# Antibody variants against a Flavobacteriaceae plasmid stabilization system protein

The target was a plasmid stabilization system protein from Flavobacteriaceae.

Target sequence: MRYKIELSQEAQIELDVNLCFFRAQDLELSKEFLEGFKRCLTFLATNPELFQKRYKEIRIVHFEEFKYSIHYVIHDKSVKILRILHQKQWY

Starting antibody Fv, numbered sequentially along each chain: VH: QVQLQQWGAGLLKPSETLSLTCAVYGGSFSGFLWSWIRQPPGKGLEWIGEISASGSTNYNPSLKSRVTMSVDTSKNQFSLKVSSVTAADTAVYFCARKFIIARYMDVWGKGTTVTVSS VL: QSVLTQPPSASGTPGQRVSISCSGSSSNIFSNLVWWYQQLPGTAPKLLIFLDFARPSGVPDRFSGSKSGTSASLAISGLRSEDEADYYCAALDDSDYAVVFGTGTKVTVL

Folding the sequences together gives this model.
């Protein structure tokens, strides 16, 4: 991978909260959310500059199958994941 | 910053019950799992088990018959008991905060050395 | 107890790259997330890598993780004397829902 992935403490907690939320509905949904998140991280590890800056230095990528977004910044050879937010929370 | 402080008796005789307590400072007690891990001298890490704030437990099958965990949510504390100890239970014991679904442990106590005399 | 196998030791000189393997099975590494701990002498383990390859804030970017099939790997690039420590992989095992640790690797900086 070209860029190394780092998660903020907020993003770590948000990931677990969302995985717990989906597991309570359906174990398979929780697995799909996790795989979707990992696909986003794998993409960001190679193509983080594809998405333009939205505010300040922060960029946003959306999950393919879920109404969630990953907020991140690029610093040198690292991509730092700042937040994992439901799209309604983003408004 | 979340910090874990642990304490308990460090020297035991065979057949006694090991008892350790861990207190959580600077963060939420609910919303996580709380784990115990041990490490015999010069050896690797062994997961003992975990407990939630509601008292739900999951134990290492190899230790399950001798292990009991408990919580005291009014004090943000959780405890470990290991019954019928032998020299094989001599180790450094760590408490740790564990994420519920992702399952890794990110904040650890400093450890408590427990020695079981022969 | 542990079902994850690591080499007992690895070594390198300052500036070199060291890799540590972690071998597991379909019930643990293949199906579940892998994470890595660094343990400096006399201290508690510190989380180094999680989500197979991601770093928590505060961990130097010379540490990287990867996973393929039932195996995982930790790499330390630009090896430094402060990297001399024991390293453990870990994963959930589906068969009993227990956390399993690797056997541990002592890294020596020559």
């Amino acid at each position: 991978m070209r860029y190394k992935i780092e998660l903020s403490q907020e993003a770590q907690i948000e990931l677990d909260v969302n995985l717990c939320f989906f597991r309570a509905q359906d174990l398979e949904l929780s697995k799909e959310f996790l795989e979707g998140f990992k696909r986003c991280l794998t993409f960001l590890a190679t193509n983080p500059e594809l998405f333009q800056k939205r505010y300040k230095e922060i960029r946003i990528v959306h999950f393919e199958e879920f109404k969630y977004s990953i907020h991140y910044v690029i610093h040198d050879k690292s991509v730092k994941i700042l937040r994992i937010l439901h799209q309604k929370q983003w408004y | 910053q979340v910090q874990l402080q642990q304490w308990g008796a460090g020297l035991l005789k065979p057949s006694e019950t090991l008892s350790l307590t861990c207190a959580v400072y600077g963060g939420s007690f609910s919303g996580f799992l709380w784990s115990w891990i041990r490490q015999p001298p010069g050896k690797g890490l062994e997961w003992i088990g975990e407990i939630s704030a509601s008292g739900s437990t999951n134990y290492n099958p190899s230790l399950k018959s001798r292990v009991t965990m408990s919580v005291d949510t009014s004090k943000n504390q959780f405890s470990l008991k290991v019954s019928s100890v032998t020299a094989a239970d001599t180790a450094v014991y760590f408490c740790a905060r564990k994420f519920i679904i992702a399952r890794y442990m990110d904040v650890w106590g400093k450890g408590t050395t427990v020695t079981v005399s022969s | 107890q542990s079902v994850l196998t690591q080499p007992p030791s690895a070594s390198g000189t300052p500036g070199q790259r060291v890799s540590i393997s972690c071998s597991g099975s379909s019930s643990n590494i293949f199906s579940n997330l892998v994470w890595w701990y660094q343990q400096l002498p006399g201290t508690a383990p510190k989380l180094l890598i999680f989500l197979d390859f991601a770093r928590p804030s505060g961990v130097p970017d010379r540490f990287s993780g990867s996973k393929s099939g039932t195996s995982a790997s930790l790499a330390i690039s630009g090896l430094r004397s402060e990297d001399e420590a024991d390293y453990y992989c870990a994963a959930l095992d589906d068969s009993d829902y227990a956390v399993v640790f690797g056997t541990g690797t002592k890294v020596t900086v020559l």

All structures and binding outcomes here were computed rather than measured.

## Phenylalanine in place of VL Leu33

The first candidate put phenylalanine in CDR-L1, where VL Leu33 rested against target Leu34. It was predicted to bind worse than the start, which remained the running best. No reliable pose emerged, but a rigid ring may have fitted this hydrophobic contact less well than leucine.

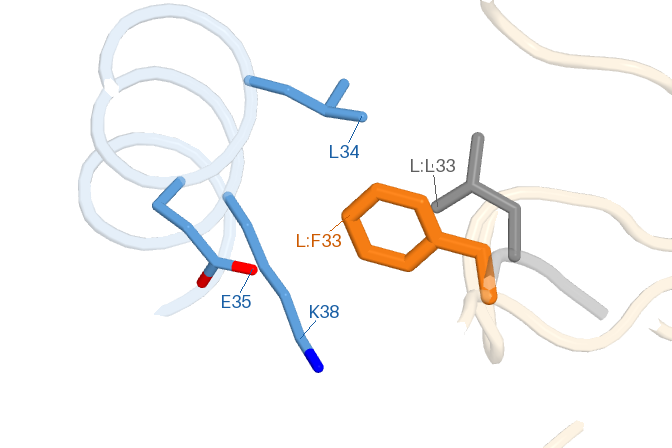
Phenylalanine (orange) in place of VL Leu33 (gray), with target Leu34, Glu35 and Lys38 in blue. Here and below, any dashes link polar atoms that lie close in one sampled model; the text follows the consensus of the predictions, so the two can differ.

## Asparagine in place of VL Phe50

VL Phe50, a framework residue lying against target Leu7 and Gln12, was swapped for asparagine. Predicted binding was far worse. The complex could not be modelled with confidence, though a small polar amide would probably have covered little of the surface under the ring.

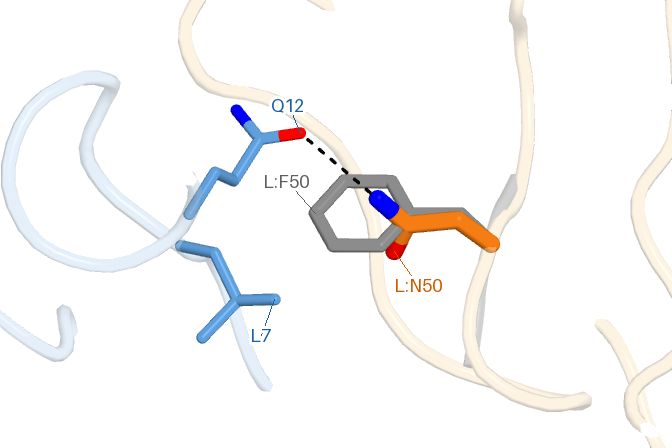
Asparagine in place of VL Phe50, with target Leu7 and Gln12.

## Arginine in place of VL Leu33

Arginine was next to replace VL Leu33 beside target Leu34. This candidate was predicted to bind far worse than the running best. Its placement was uncertain, but the swap plausibly spoiled a hydrophobic contact while bringing positive charge near target Lys38.

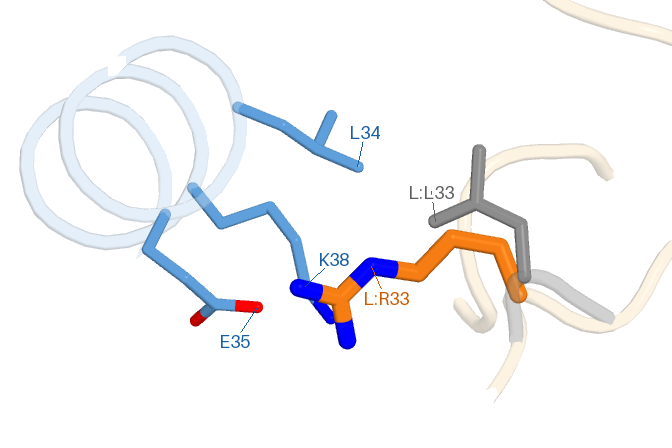
Arginine in place of VL Leu33, overlaid on the earlier design's pose, with target Leu34, Glu35 and Lys38.

## Tyrosine in place of VH Phe99

In CDR-H3, VH Phe99 lay across Gln12, Ile13 and Asp16 of a target helix. With tyrosine there, the antibody was predicted to bind worse. There was no dependable structure to inspect; perhaps the added hydroxyl found neither room nor a hydrogen-bonding partner.

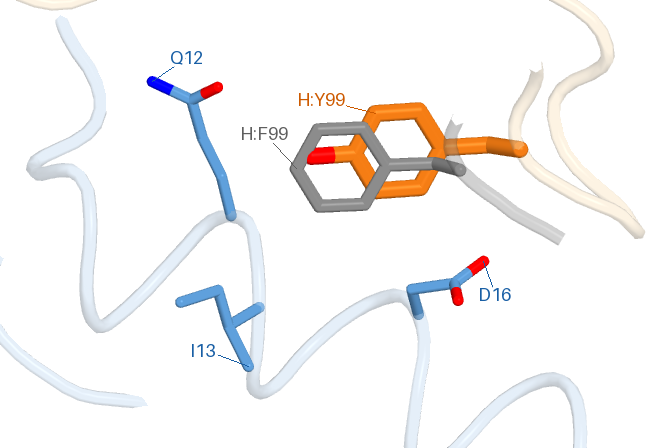
Tyrosine in place of VH Phe99, with target Gln12, Ile13 and Asp16.

## Tryptophan in place of VL Asp52

Tryptophan replaced VL Asp52, the CDR-L2 residue that formed a salt bridge with target Lys38. The prediction was for far worse binding. The new contacts were unresolved, so the lost charge pair, the indole's bulk or both could have been responsible.

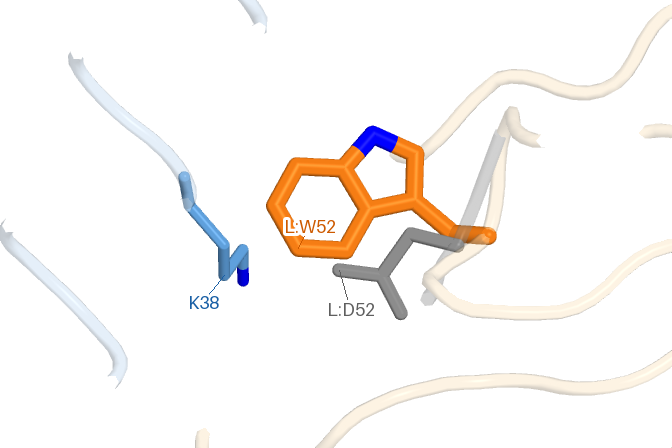
Tryptophan in place of VL Asp52, superimposed on the earlier design's pose, with target Lys38.

## Leucine in place of VH Phe99

This candidate traded the ring of VH Phe99, against target Gln12, Ile13 and Asp16, for leucine. It was predicted to bind far worse. Although it gave no trustworthy pose, the milder penalty for tyrosine suggested that a flat aromatic face mattered beyond hydrophobicity alone.

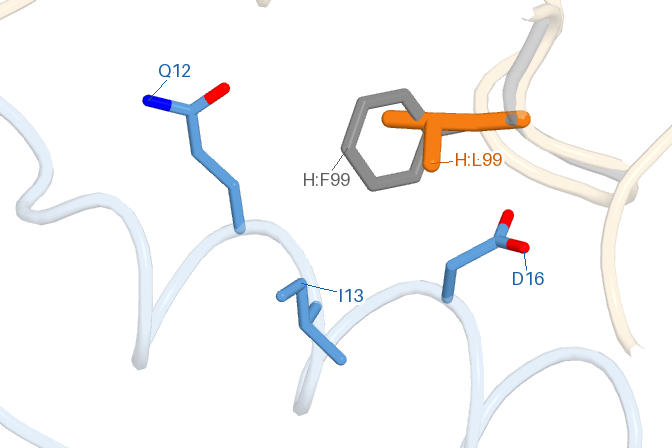
Leucine in place of VH Phe99, overlaid on the earlier design's pose, with target Gln12, Ile13 and Asp16.

## Glycine in place of VL Ala54

VL Ala54 in CDR-L2, which only grazed target Ile5 and Leu7, became glycine. Binding was predicted to be far worse. The geometry remained uncertain, and such slight contacts hardly explained the drop. Glycine may have loosened the loop where neighbouring VL Arg55 paired with the target's backbone.

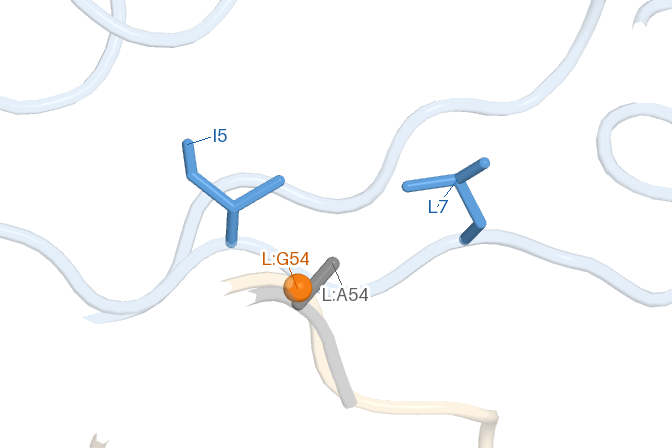
Glycine in place of VL Ala54, with target Ile5 and Leu7.

## Valine in place of VL Leu33

Swapping VL Leu33 for valine shortened the side chain that met target Leu34. The candidate was predicted to bind worse than the running best, still the starting design. No pose was convincing, but the swaps here together suggested a preference for leucine's reach and shape, with other hydrophobic residues tolerated better than arginine.

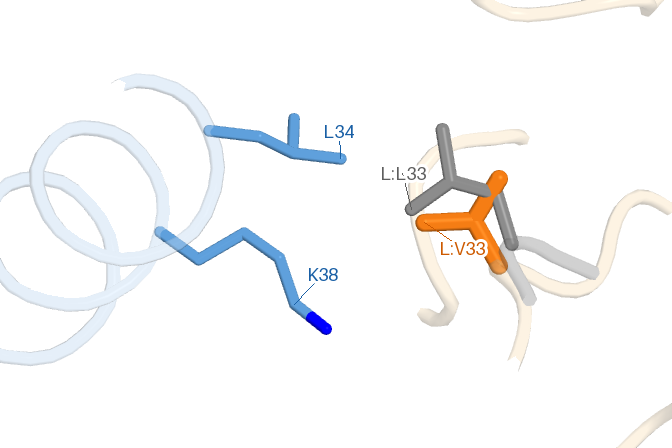
Valine in place of VL Leu33, with target Leu34 and Lys38.

## Threonine in place of VH Ala102

Threonine replaced VH Ala102 in CDR-H3, whose backbone hydrogen-bonded to target Asp16. This candidate was predicted to bind better and became the running best, so the threonine was carried forward.

VH Thr102 kept the backbone bond and added a side-chain hydrogen bond to the same aspartate, while VH Phe32 came to rest on target Ile13. The hydroxyl probably helped by offering another donor to a carboxylate already held by the loop's backbone.

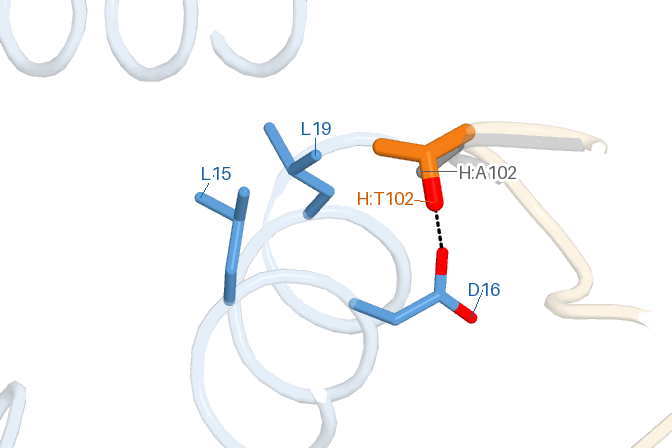
Threonine in place of VH Ala102, with target Leu15, Asp16 and Leu19.

## Valine in place of VL Ala54

VL Ala54, in glancing contact with target Ile5 and Leu7, was enlarged to valine. Against the new running best, it was predicted to bind worse. Valine packed against target Ile5, Glu6 and Leu7, but target Asp16 lost its hydrogen bonds to VH Thr102 and its packing with VH Ile101. Extra bulk on the VL side may have shifted the antibody at the expense of CDR-H3.

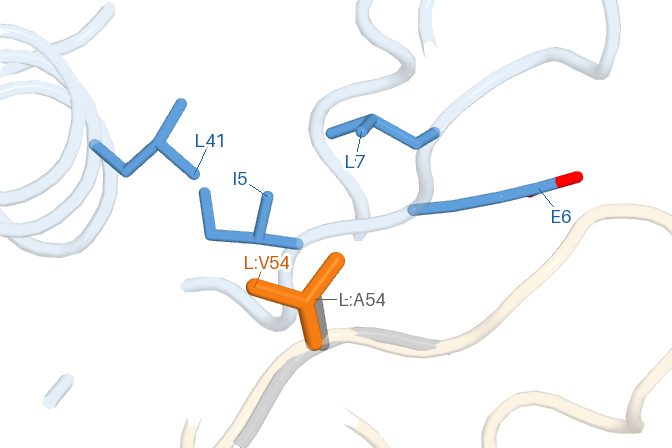
Valine in place of VL Ala54, with target Ile5, Glu6, Leu7 and Leu41.

## Histidine in place of VL Phe50

Histidine took over from VL Phe50 next to target Leu7 and Gln12. The swap left the antibody predicted to bind far worse. Without a secure pose, the likeliest reading was that a smaller, more polar ring made a poor partner for the leucine.

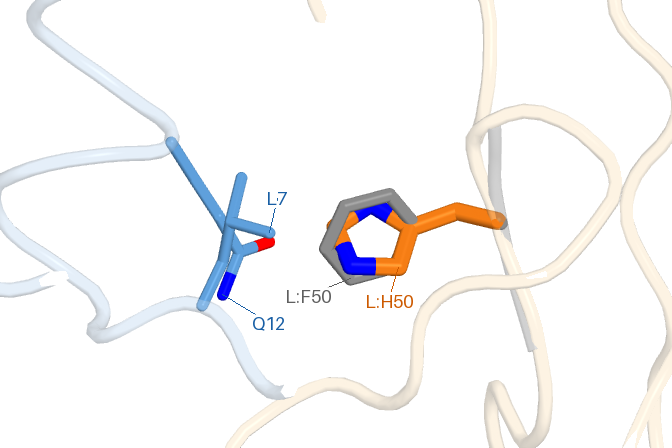
Histidine in place of VL Phe50, with target Leu7 and Gln12.

## Tyrosine in place of VH Phe99, alongside VH Thr102

Tyrosine again replaced VH Phe99 over target Gln12, Ile13 and Asp16, now with VH Thr102 present. This time predicted binding was far worse. Tyrosine retained only the Asp16 contact. VH Phe32 left target Ile13, and VH Ile100 lost both its backbone bond to target Asp16 and its packing on target Cys20. Accommodating the hydroxyl seemed to have partly unseated the loop.

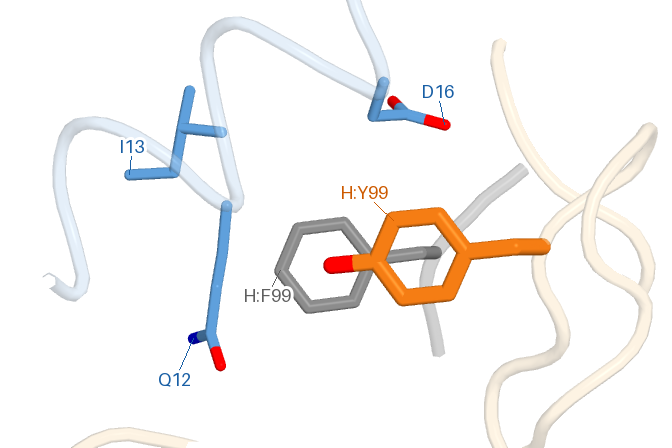
Tyrosine in place of VH Phe99, with target Gln12, Ile13 and Asp16.

## Tryptophan in place of VL Phe50

The larger ring of tryptophan went in where VL Phe50 met target Leu7 and Gln12. It was predicted to bind far worse than the running best. No clear arrangement emerged, but crowding was plausible. Taken with asparagine and histidine, the result suggested a site matched to phenylalanine in both size and polarity.

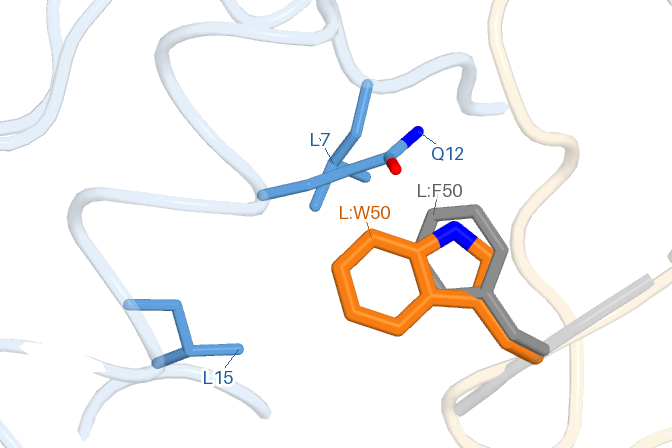
Tryptophan in place of VL Phe50, with target Leu7, Gln12 and Leu15.

## Arginine in place of VH Ile101

VH Ile101 packed against target Asp16, Leu19, Cys20 and Arg23, and its backbone hydrogen-bonded to that aspartate. With arginine in its place, the candidate was predicted to bind better and took over as the running best.

VH Arg101 kept the backbone bond and all the packing except that on Asp16. Elsewhere, VH Thr102 gained contact with target Leu15, and VL Ser57 lost a hydrogen bond to the backbone of target Leu7. Arginine's long aliphatic stem may have suited the helix surface, but its charge sat close to the like charge of target Arg23, so the contacts did not fully explain the gain.

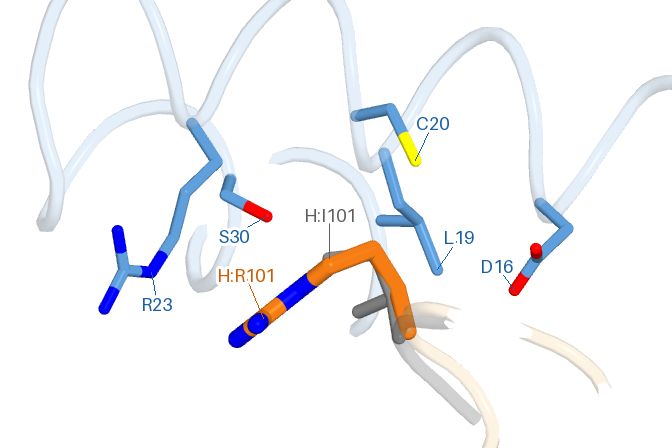
Arginine in place of VH Ile101, with target Asp16, Leu19, Cys20, Arg23 and Ser30.

## Serine in place of VH Arg97

At the base of CDR-H3, serine replaced VH Arg97, which just brushed target Gln9. Far worse binding was predicted. The candidate could not be placed reliably, and that faint contact seemed too little to account for the loss. The arginine may have helped support the loop's shape.

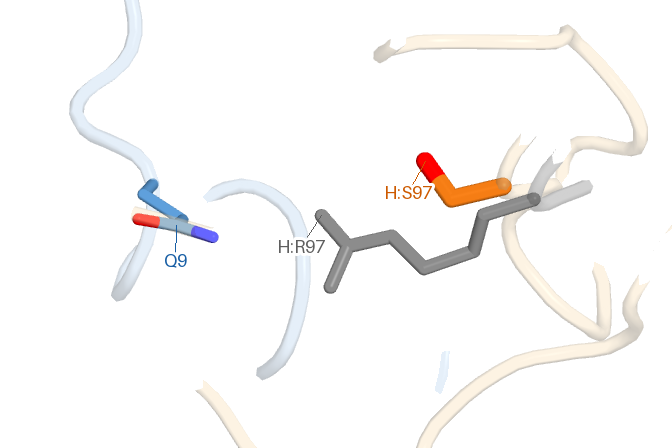
Serine in place of VH Arg97, with target Gln9.

## Serine in place of VL Arg55

VL Arg55 made backbone-to-backbone hydrogen bonds with target Ile5 and Leu7 and also hydrogen-bonded to target Ser78. Swapping it for serine gave a candidate predicted to bind better, and the swap was kept.

The backbone pairing survived, while the Ser78 bond disappeared. VH Arg97 gained a hydrogen bond to target Gln9, as did the backbone of VL Phe63 to target Lys4. A smaller side chain may have let the antibody settle more comfortably along the target strand.

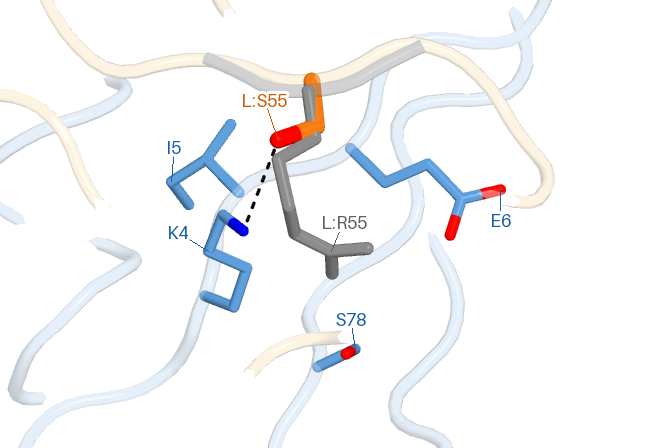
Serine in place of VL Arg55, with target Lys4, Ile5, Glu6 and Ser78.

## The final design and what the predictions favored

The best candidate overall combined VH Thr102, VH Arg101 and VL Ser55, and was predicted to bind far better than the start, with a confidently modelled interface.

Final sequence: VH: QVQLQQWGAGLLKPSETLSLTCAVYGGSFSGFLWSWIRQPPGKGLEWIGEISASGSTNYNPSLKSRVTMSVDTSKNQFSLKVSSVTAADTAVYFCARKFIRTRYMDVWGKGTTVTVSS VL: QSVLTQPPSASGTPGQRVSISCSGSSSNIFSNLVWWYQQLPGTAPKLLIFLDFASPSGVPDRFSGSKSGTSASLAISGLRSEDEADYYCAALDDSDYAVVFGTGTKVTVL

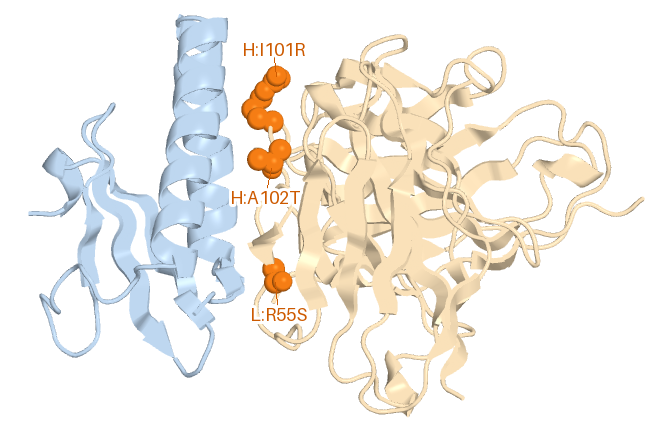
The whole final complex, with the target pale blue, the antibody pale orange and side chains that differ from the start as orange spheres.

Along the target helix, the predictions favored a CDR-H3 that gathered hydrogen bonds around target Asp16, using the backbone of VH residues 100 to 102 and the hydroxyl of VH Thr102. They preferred phenylalanine at VH 99, arginine over isoleucine at VH 101, and a retained VH Arg97.

Along the target strand, they favored backbone pairing with Ile5 and Leu7 through a small serine at VL 55, with alanine beside it at VL 54. They also preferred a plain phenyl ring at VL 50, leucine at VL 33 against target Leu34, and the acidic VL Asp52 opposite target Lys38.

The swaps to avoid, by these predictions, were those that resized or added polarity to the hydrophobic contacts at VH 99, VL 33 and VL 50, traded the salt bridge for bulk, or treated the lightly touching VL Ala54 and VH Arg97 as free to change.